# Shaping a minibinder against MERS coronavirus Nsp7

Our target is Nsp7, a cofactor of the viral RNA polymerase, from replicase polyprotein 1a of Middle East respiratory syndrome-related coronavirus. The site is a largely hydrophobic surface of helices and an adjoining loop, with charged residues at its edges.

Here is the target: SKLTDLKCTSVVLLSVLQQLHLEANSRAWAFCVKCHNDILAATDPSEAFEKFVSLFATLMTFSGNVDLDALASDIFDTPSVLQ

And here is our starting binder, 94 residues long: DEAEDAGLPPEERARRRVRREILRTQFRILRLLKKIAKYNWDYVADVLLEAASIWTQMNRNPNDLPLNQRLLARAQEIEREAQAQYAREVAAAN

Predicted starting complex, target first:
């Protein structure tokens, strides 16, 4: 199912983040772990989607040197991680 | 961005540019998916999973320029398809 696929993919994304040693940014790491746990706990696909988007956008922000303010600002409900 | 690449070997500049373009394209995809989500959840889920796969492959293969060029092309195709899908969803709703 789509929900199962989102959950499985979130595990892969978190493992890639660990392999990149991005845990050094403890705020971003804690947020990613929270999103991941929320995705695993979700029974509503739309809730899992919102958390997956937040997780994925955070990973992309920390995996590249990209000017994200104009592109990413509408994605997050909680902008503190991006700023 | 290109200013930060100054002084790097040509192949390293190309790798960094392709990576930046993948990420920019992927953010534009995410913006489109948030707009499509109220119309067509199944489409959004499929695209999001493909985008995540592209990100994963890029980060596991950072020095493979031919692969990352293919990943960029795939991301750009996804963006074009999502733009068209959004237009169809809006038209069908109005």
């Amino acid at each position: 199912s789509k929900l199962t696929d989102l959950k499985c993919t979130s595990v892969v994304l978190l493992s890639v983040l660990q392999q990149l040693h991005l845990e050094a940014n403890s705020r971003a790491w804690a947020f990613c772990v929270k999103c991941h746990n929320d995705i695993l706990a979700a029974t509503d696909p739309s809730e899992a989607f919102e958390k997956f988007v937040s997780l994925f956008a955070t990973l992309m922000t920390f995996s590249g040197n990209v000017d994200l303010d104009a592109l990413a600002s509408d994605i997050f409900d909680t902008p503190s991680v991006l700023q | 961005d290109e200013a930060e690449d100054a002084g790097l070997p040509p192949e390293e500049r190309a790798r960094r540019r392709v990576r930046r373009e993948i990420l920019r394209t992927q953010f534009r995809i995410l913006r489109l998916l948030k707009k499509i989500a109220k119309y067509n959840w199944d489409y959004v889920a499929d695209v999001l999973l493909e985008a995540a796969s592209i990100w994963t492959q890029m980060n596991r293969n950072p020095n493979d320029l031919p692969l990352n060029q293919r990943l960029l092309a795939r991301a750009q195709e996804i963006e074009r398809e999502a733009q068209a899908q959004y237009a169809r969803e809006v038209a069908a709703a109005n």

All the structures and binding changes we discuss are predicted by computer, and none is measured at the bench. Each candidate makes a substitution in the best binder so far, which we call the incumbent.

## The two contact helices

We begin on the binder's second helix with Asn59Val, and computed binding goes up. Asparagine touches target Leu20, while valine reaches target Val16 as well. A nonpolar side chain probably suits this greasy patch, even though a few first-helix contacts drop away. This candidate becomes the incumbent.

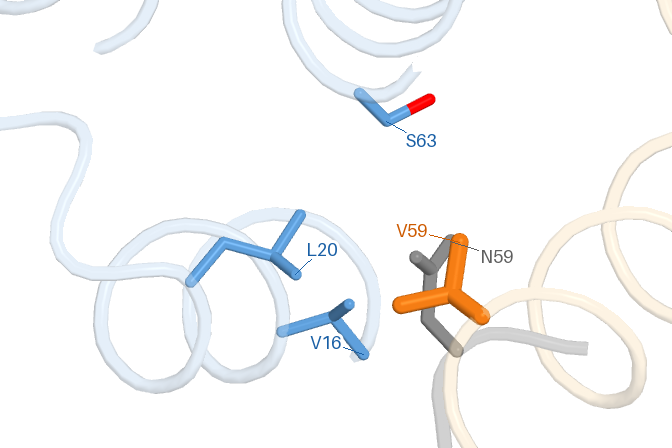
Asn59Val, with the old side chain in gray, the new in orange, and target Val16, Leu20 and Ser63 in blue. Dashes in these pictures mark polar contacts in a single prediction; the discussion ignores those that don't recur across predictions.

On the first helix, Arg31Asn scores about level with the incumbent. Arginine forms a salt bridge with target Asp74, whereas asparagine finds no lasting partner. The bridge apparently adds little, but with nothing gained, arginine stays.

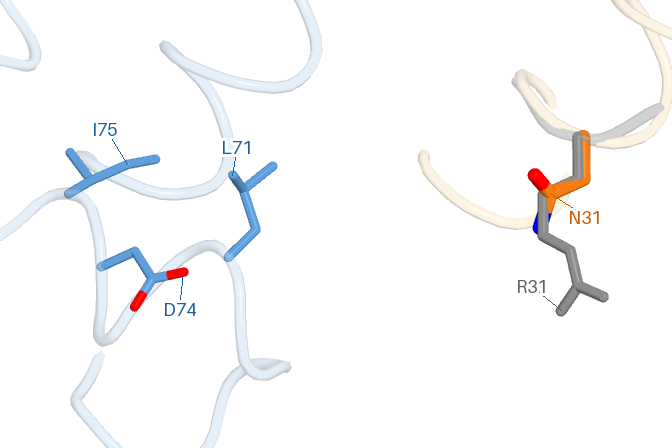
Arg31Asn beside target Leu71, Asp74 and Ile75.

Next door, Leu30Phe scores far below the incumbent. Leucine nestles among target Phe56, Ala57, Met60 and Ile75. The ring may be too bulky for that space, although this candidate yields no reliable model of the complex for us to inspect.

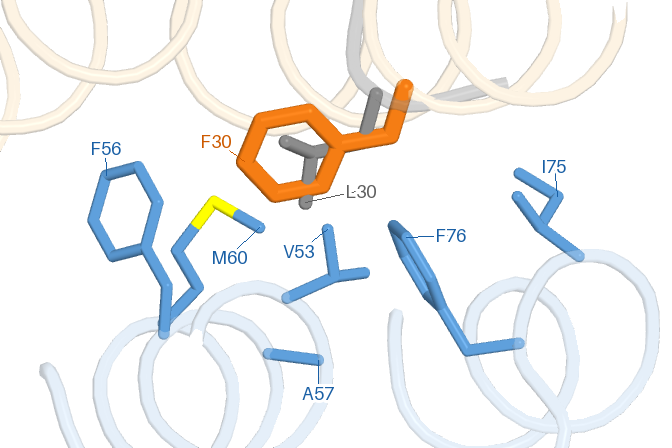
Leu30Phe with target Phe56, Ala57, Met60 and Ile75.

With Ala45Asp, on the second helix, computed binding goes down. Both side chains touch target Lys2, but aspartate makes no salt bridge with it, and binder Trp41 loses target Pro45. A charge may be costly so close to the hydrophobic face.

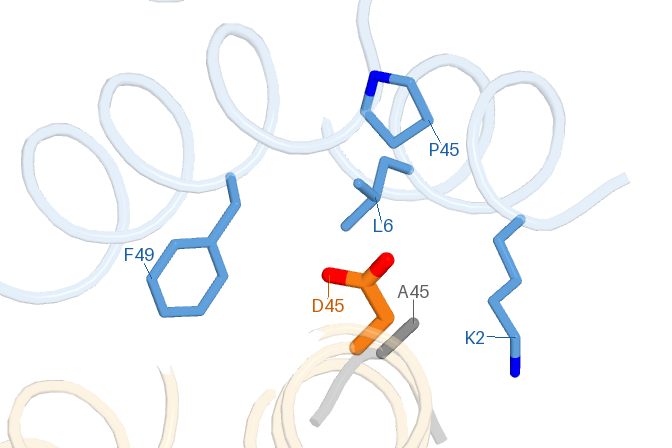
Ala45Asp near target Lys2, Leu6, Pro45 and Phe49.

Leu33Phe, on the first helix, scores below the incumbent. Leucine and phenylalanine each just graze target Phe49, so the contacts leave this drop unexplained.

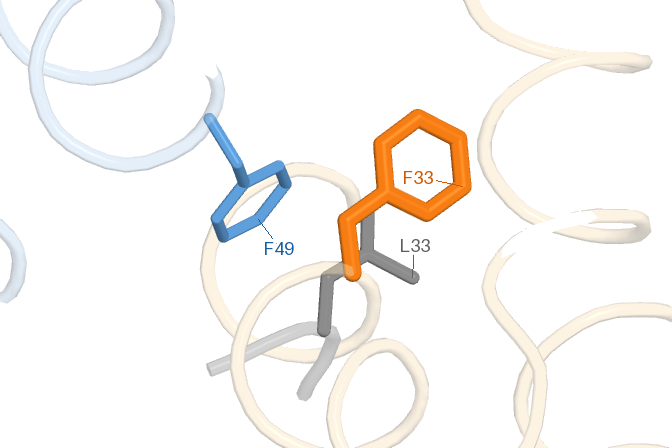
Leu33Phe alongside target Phe49.

Back on the second helix, Trp55Ile sends computed binding down. Tryptophan spreads across target Leu13, Val16, Phe56, Leu59 and Met60, and hydrogen-bonds to Ser63. Isoleucine retains only Phe56, Leu59 and Met60, which suggests that it is too small to cover this broad patch.

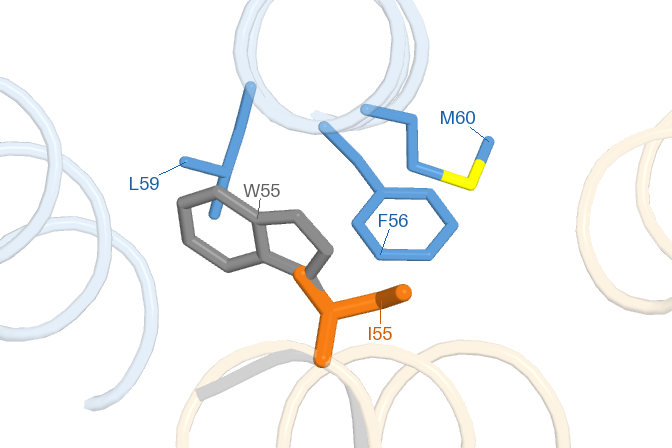
Trp55Ile with target Phe56, Leu59 and Met60, the old binder superimposed on the new pose.

Val44Ala, earlier in that helix, scores far above the incumbent. Either residue rests against target Phe49, but new contacts appear elsewhere: binder Arg19 hydrogen-bonds to the backbone of target Ser63, binder Arg31 meets target Ile75, and binder Lys34 meets target Val53. Trimming the side chain may let the whole binder settle more comfortably. We carry Ala44 forward with Val59.

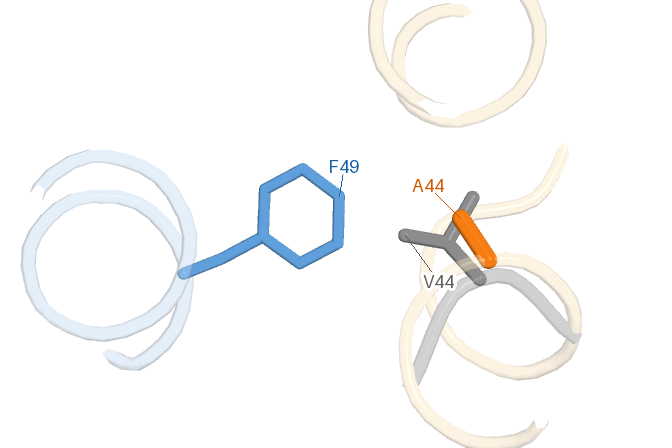
Val44Ala next to target Phe49.

## Facing the target's loop

Arg20Trp, on the first helix, leaves computed binding essentially unchanged. The side chain trades target Val66 for Leu68. Binder Leu30 and Lys34 pick up target Phe76, while other contacts disappear, including the salt bridge to target Asp74. Gains and losses may simply cancel.

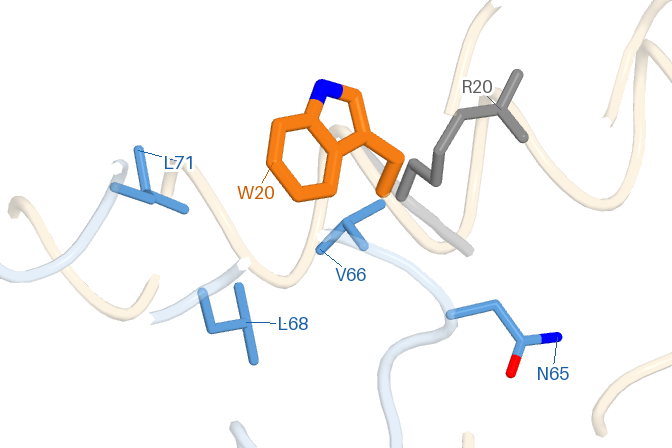
Arg20Trp with target Asn65, Val66, Leu68 and Leu71.

Arg19His scores on a par with the incumbent. Histidine gives up arginine's hydrogen bond to the backbone of target Ser63 and merely brushes that residue, so the bond looks dispensable.

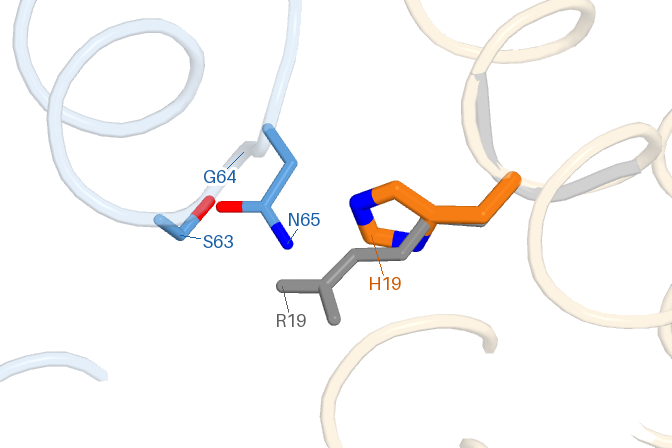
Arg19His near target Ser63, Gly64 and Asn65.

With Arg20Ile, computed binding holds steady. Arginine lies against target Val66, while isoleucine only skims target Asn65. Very different side chains thus fare alike here, and the incumbent retains both Arg19 and Arg20.

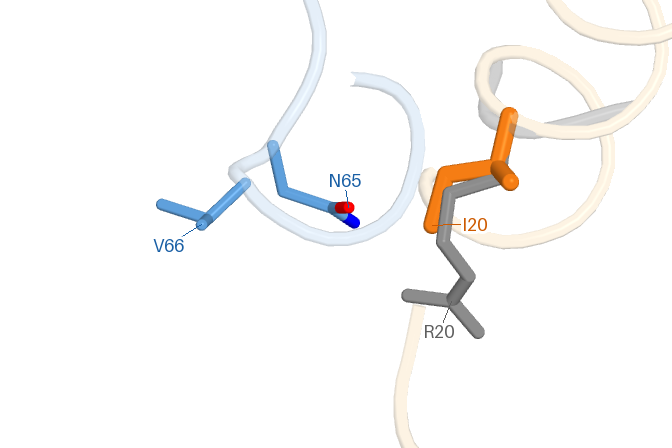
Arg20Ile beside target Asn65 and Val66.

## The target's phenylalanines and the periphery

Ala51Leu, on the second helix, scores about the same as the incumbent. Both residues contact target Phe56. The extra carbons seem to be tolerated but reach no new partner, and we keep alanine.

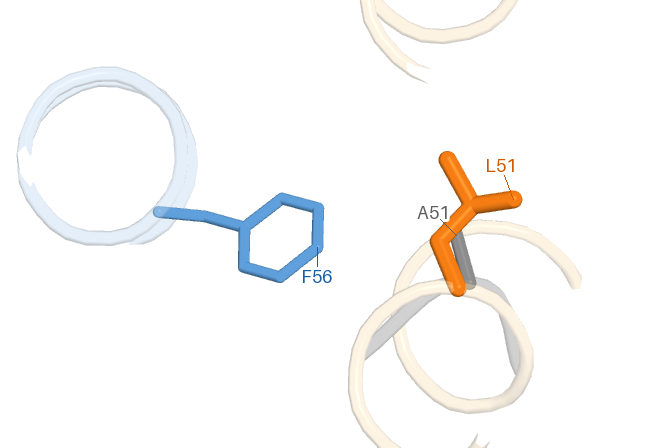
Ala51Leu alongside target Phe56.

Computed binding goes down with Ala44Met. Methionine still touches target Phe49, but binder Lys34 loses target Val53, and target Lys2 loses both a salt bridge with binder Asp42 and packing with binder Asp46. Since alanine outscores valine and methionine alike, we can infer that space here is tight.

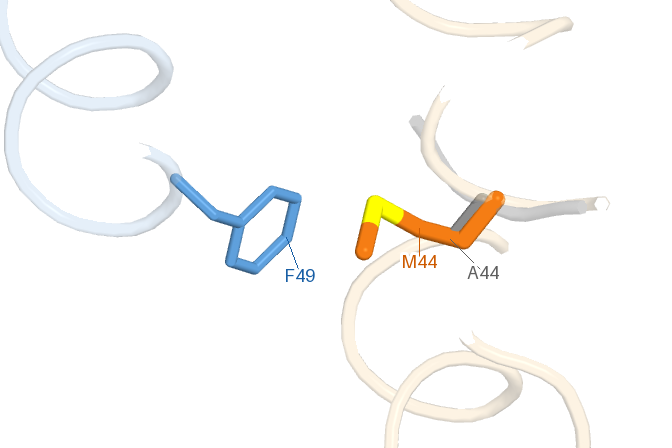
Ala44Met next to target Phe49.

Glu4Ala, in a loop near the binder's N-terminus, roughly ties with the incumbent. Glutamate hardly reaches target Asn65, and alanine has no stable contact. The salt bridge from binder Asp42 to target Lys2 vanishes here too, at no evident cost. We keep glutamate.

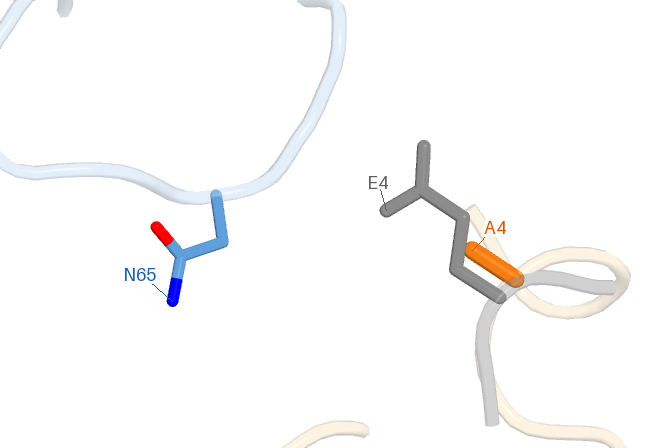
Glu4Ala with target Asn65.

Ala45Ile scores above the incumbent. Alanine touches only target Lys2, whereas isoleucine extends to Leu6 and Phe49 too. Elsewhere, binder Lys34 loses target Val53 but gains a hydrogen bond to the backbone of target Asp74, and binder Trp41 sheds some contacts. Taken with the aspartate result, this suggests room for a larger hydrophobic group. Ile45 joins Ala44 and Val59 in the incumbent.

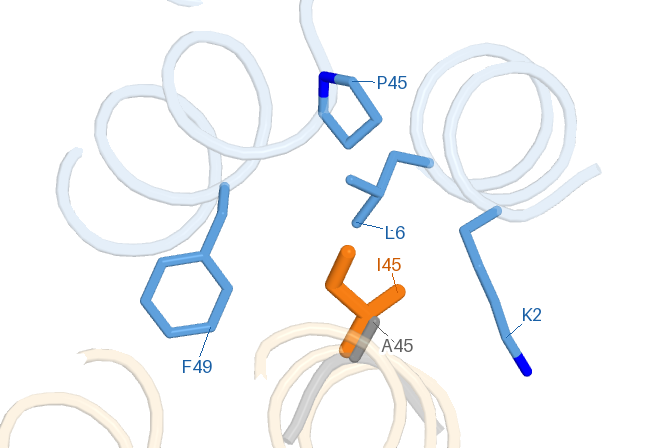
Ala45Ile among target Lys2, Leu6, Pro45 and Phe49.

## Around target Ser63

Trp55Phe makes no real difference to computed binding. Phenylalanine loses target Val16, Leu20 and the Ser63 hydrogen bond, yet still covers Leu13, Phe56, Leu59, Met60 and Ser63. The smaller ring apparently preserves enough of the coverage that isoleucine lacks. Tryptophan stays.

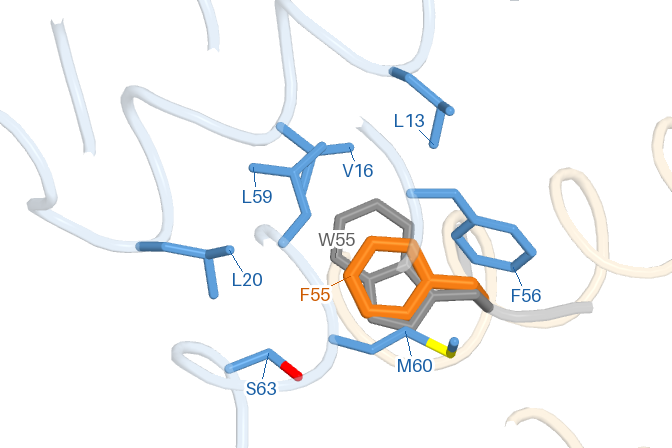
Trp55Phe with target Leu13, Val16, Leu20, Phe56, Leu59, Met60 and Ser63.

Arg19Val scores level with the incumbent. The hydrogen bond to the backbone of target Ser63 goes, and valine makes no persistent contact. Binder Trp41 also shifts from target Ser46 and Phe49 to Pro45. As with histidine, arginine's bond seems to matter little, and the incumbent stands.

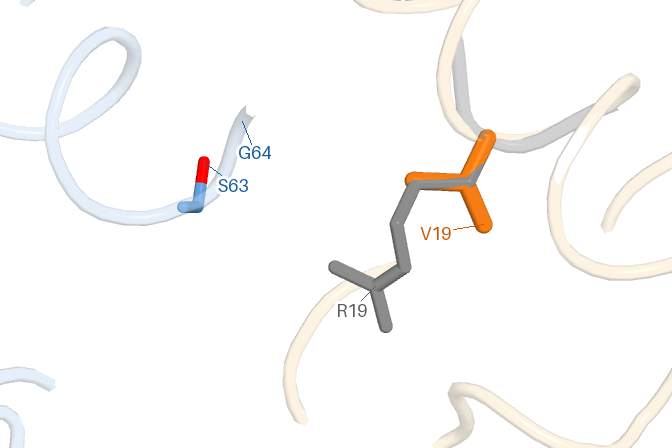
Arg19Val near target Ser63 and Gly64.

With Trp55Tyr, computed binding stays about where it is. Tyrosine keeps tryptophan's target partners except Leu20, and hydrogen-bonds to both Ser63 and the backbone of Leu59. Phenylalanine does as well without those bonds, so aromatic packing is probably what counts. We again keep tryptophan.

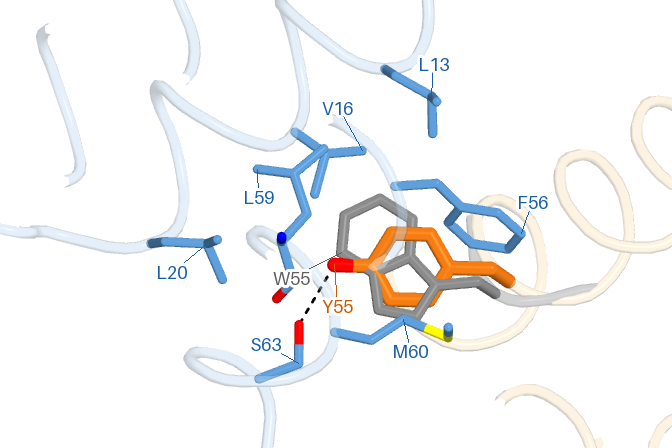
Trp55Tyr with target Leu13, Val16, Leu20, Phe56, Leu59, Met60 and Ser63.

## The whole interface

The best design overall is Val44Ala + Ala45Ile + Asn59Val. It scores far above the start, and its interface is predicted with confidence.

Here is its sequence: DEAEDAGLPPEERARRRVRREILRTQFRILRLLKKIAKYNWDYAIDVLLEAASIWTQMVRNPNDLPLNQRLLARAQEIEREAQAQYAREVAAAN

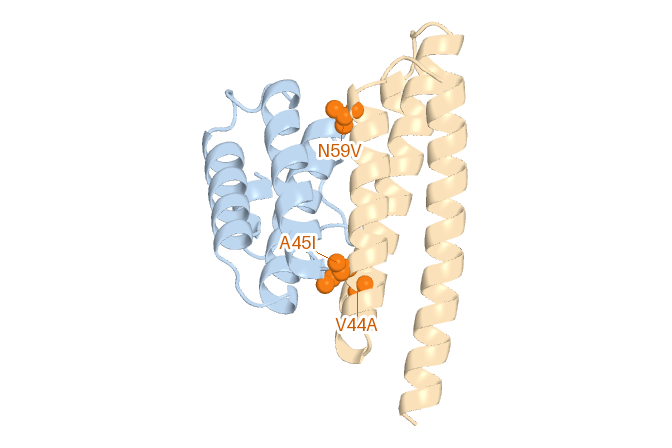
The final complex, with the target in pale blue, the binder in pale orange, and the side chains changed from the start as orange spheres.

So what does this target want? On the binder's second helix, the predictions favor nonpolar side chains sized to their surroundings: a small alanine at 44 against target Phe49, a larger isoleucine at 45 reaching target Leu6 and Phe49, an aromatic ring at 55, and valine at 59 against target Val16 and Leu20. On the first helix, they favor keeping leucine at 30. Binder Phe27, Leu48 and Leu49 also line the modelled interface, though no candidate tests them.

The predictions weigh against phenylalanine at binder positions 30 and 33, valine or methionine at 44, aspartate at 45, and isoleucine at 55. They are indifferent to the substitutions tried at 4, 19, 20, 31 and 51. Overall, they favor a well-fitted hydrophobic center over any single polar contact at the rim.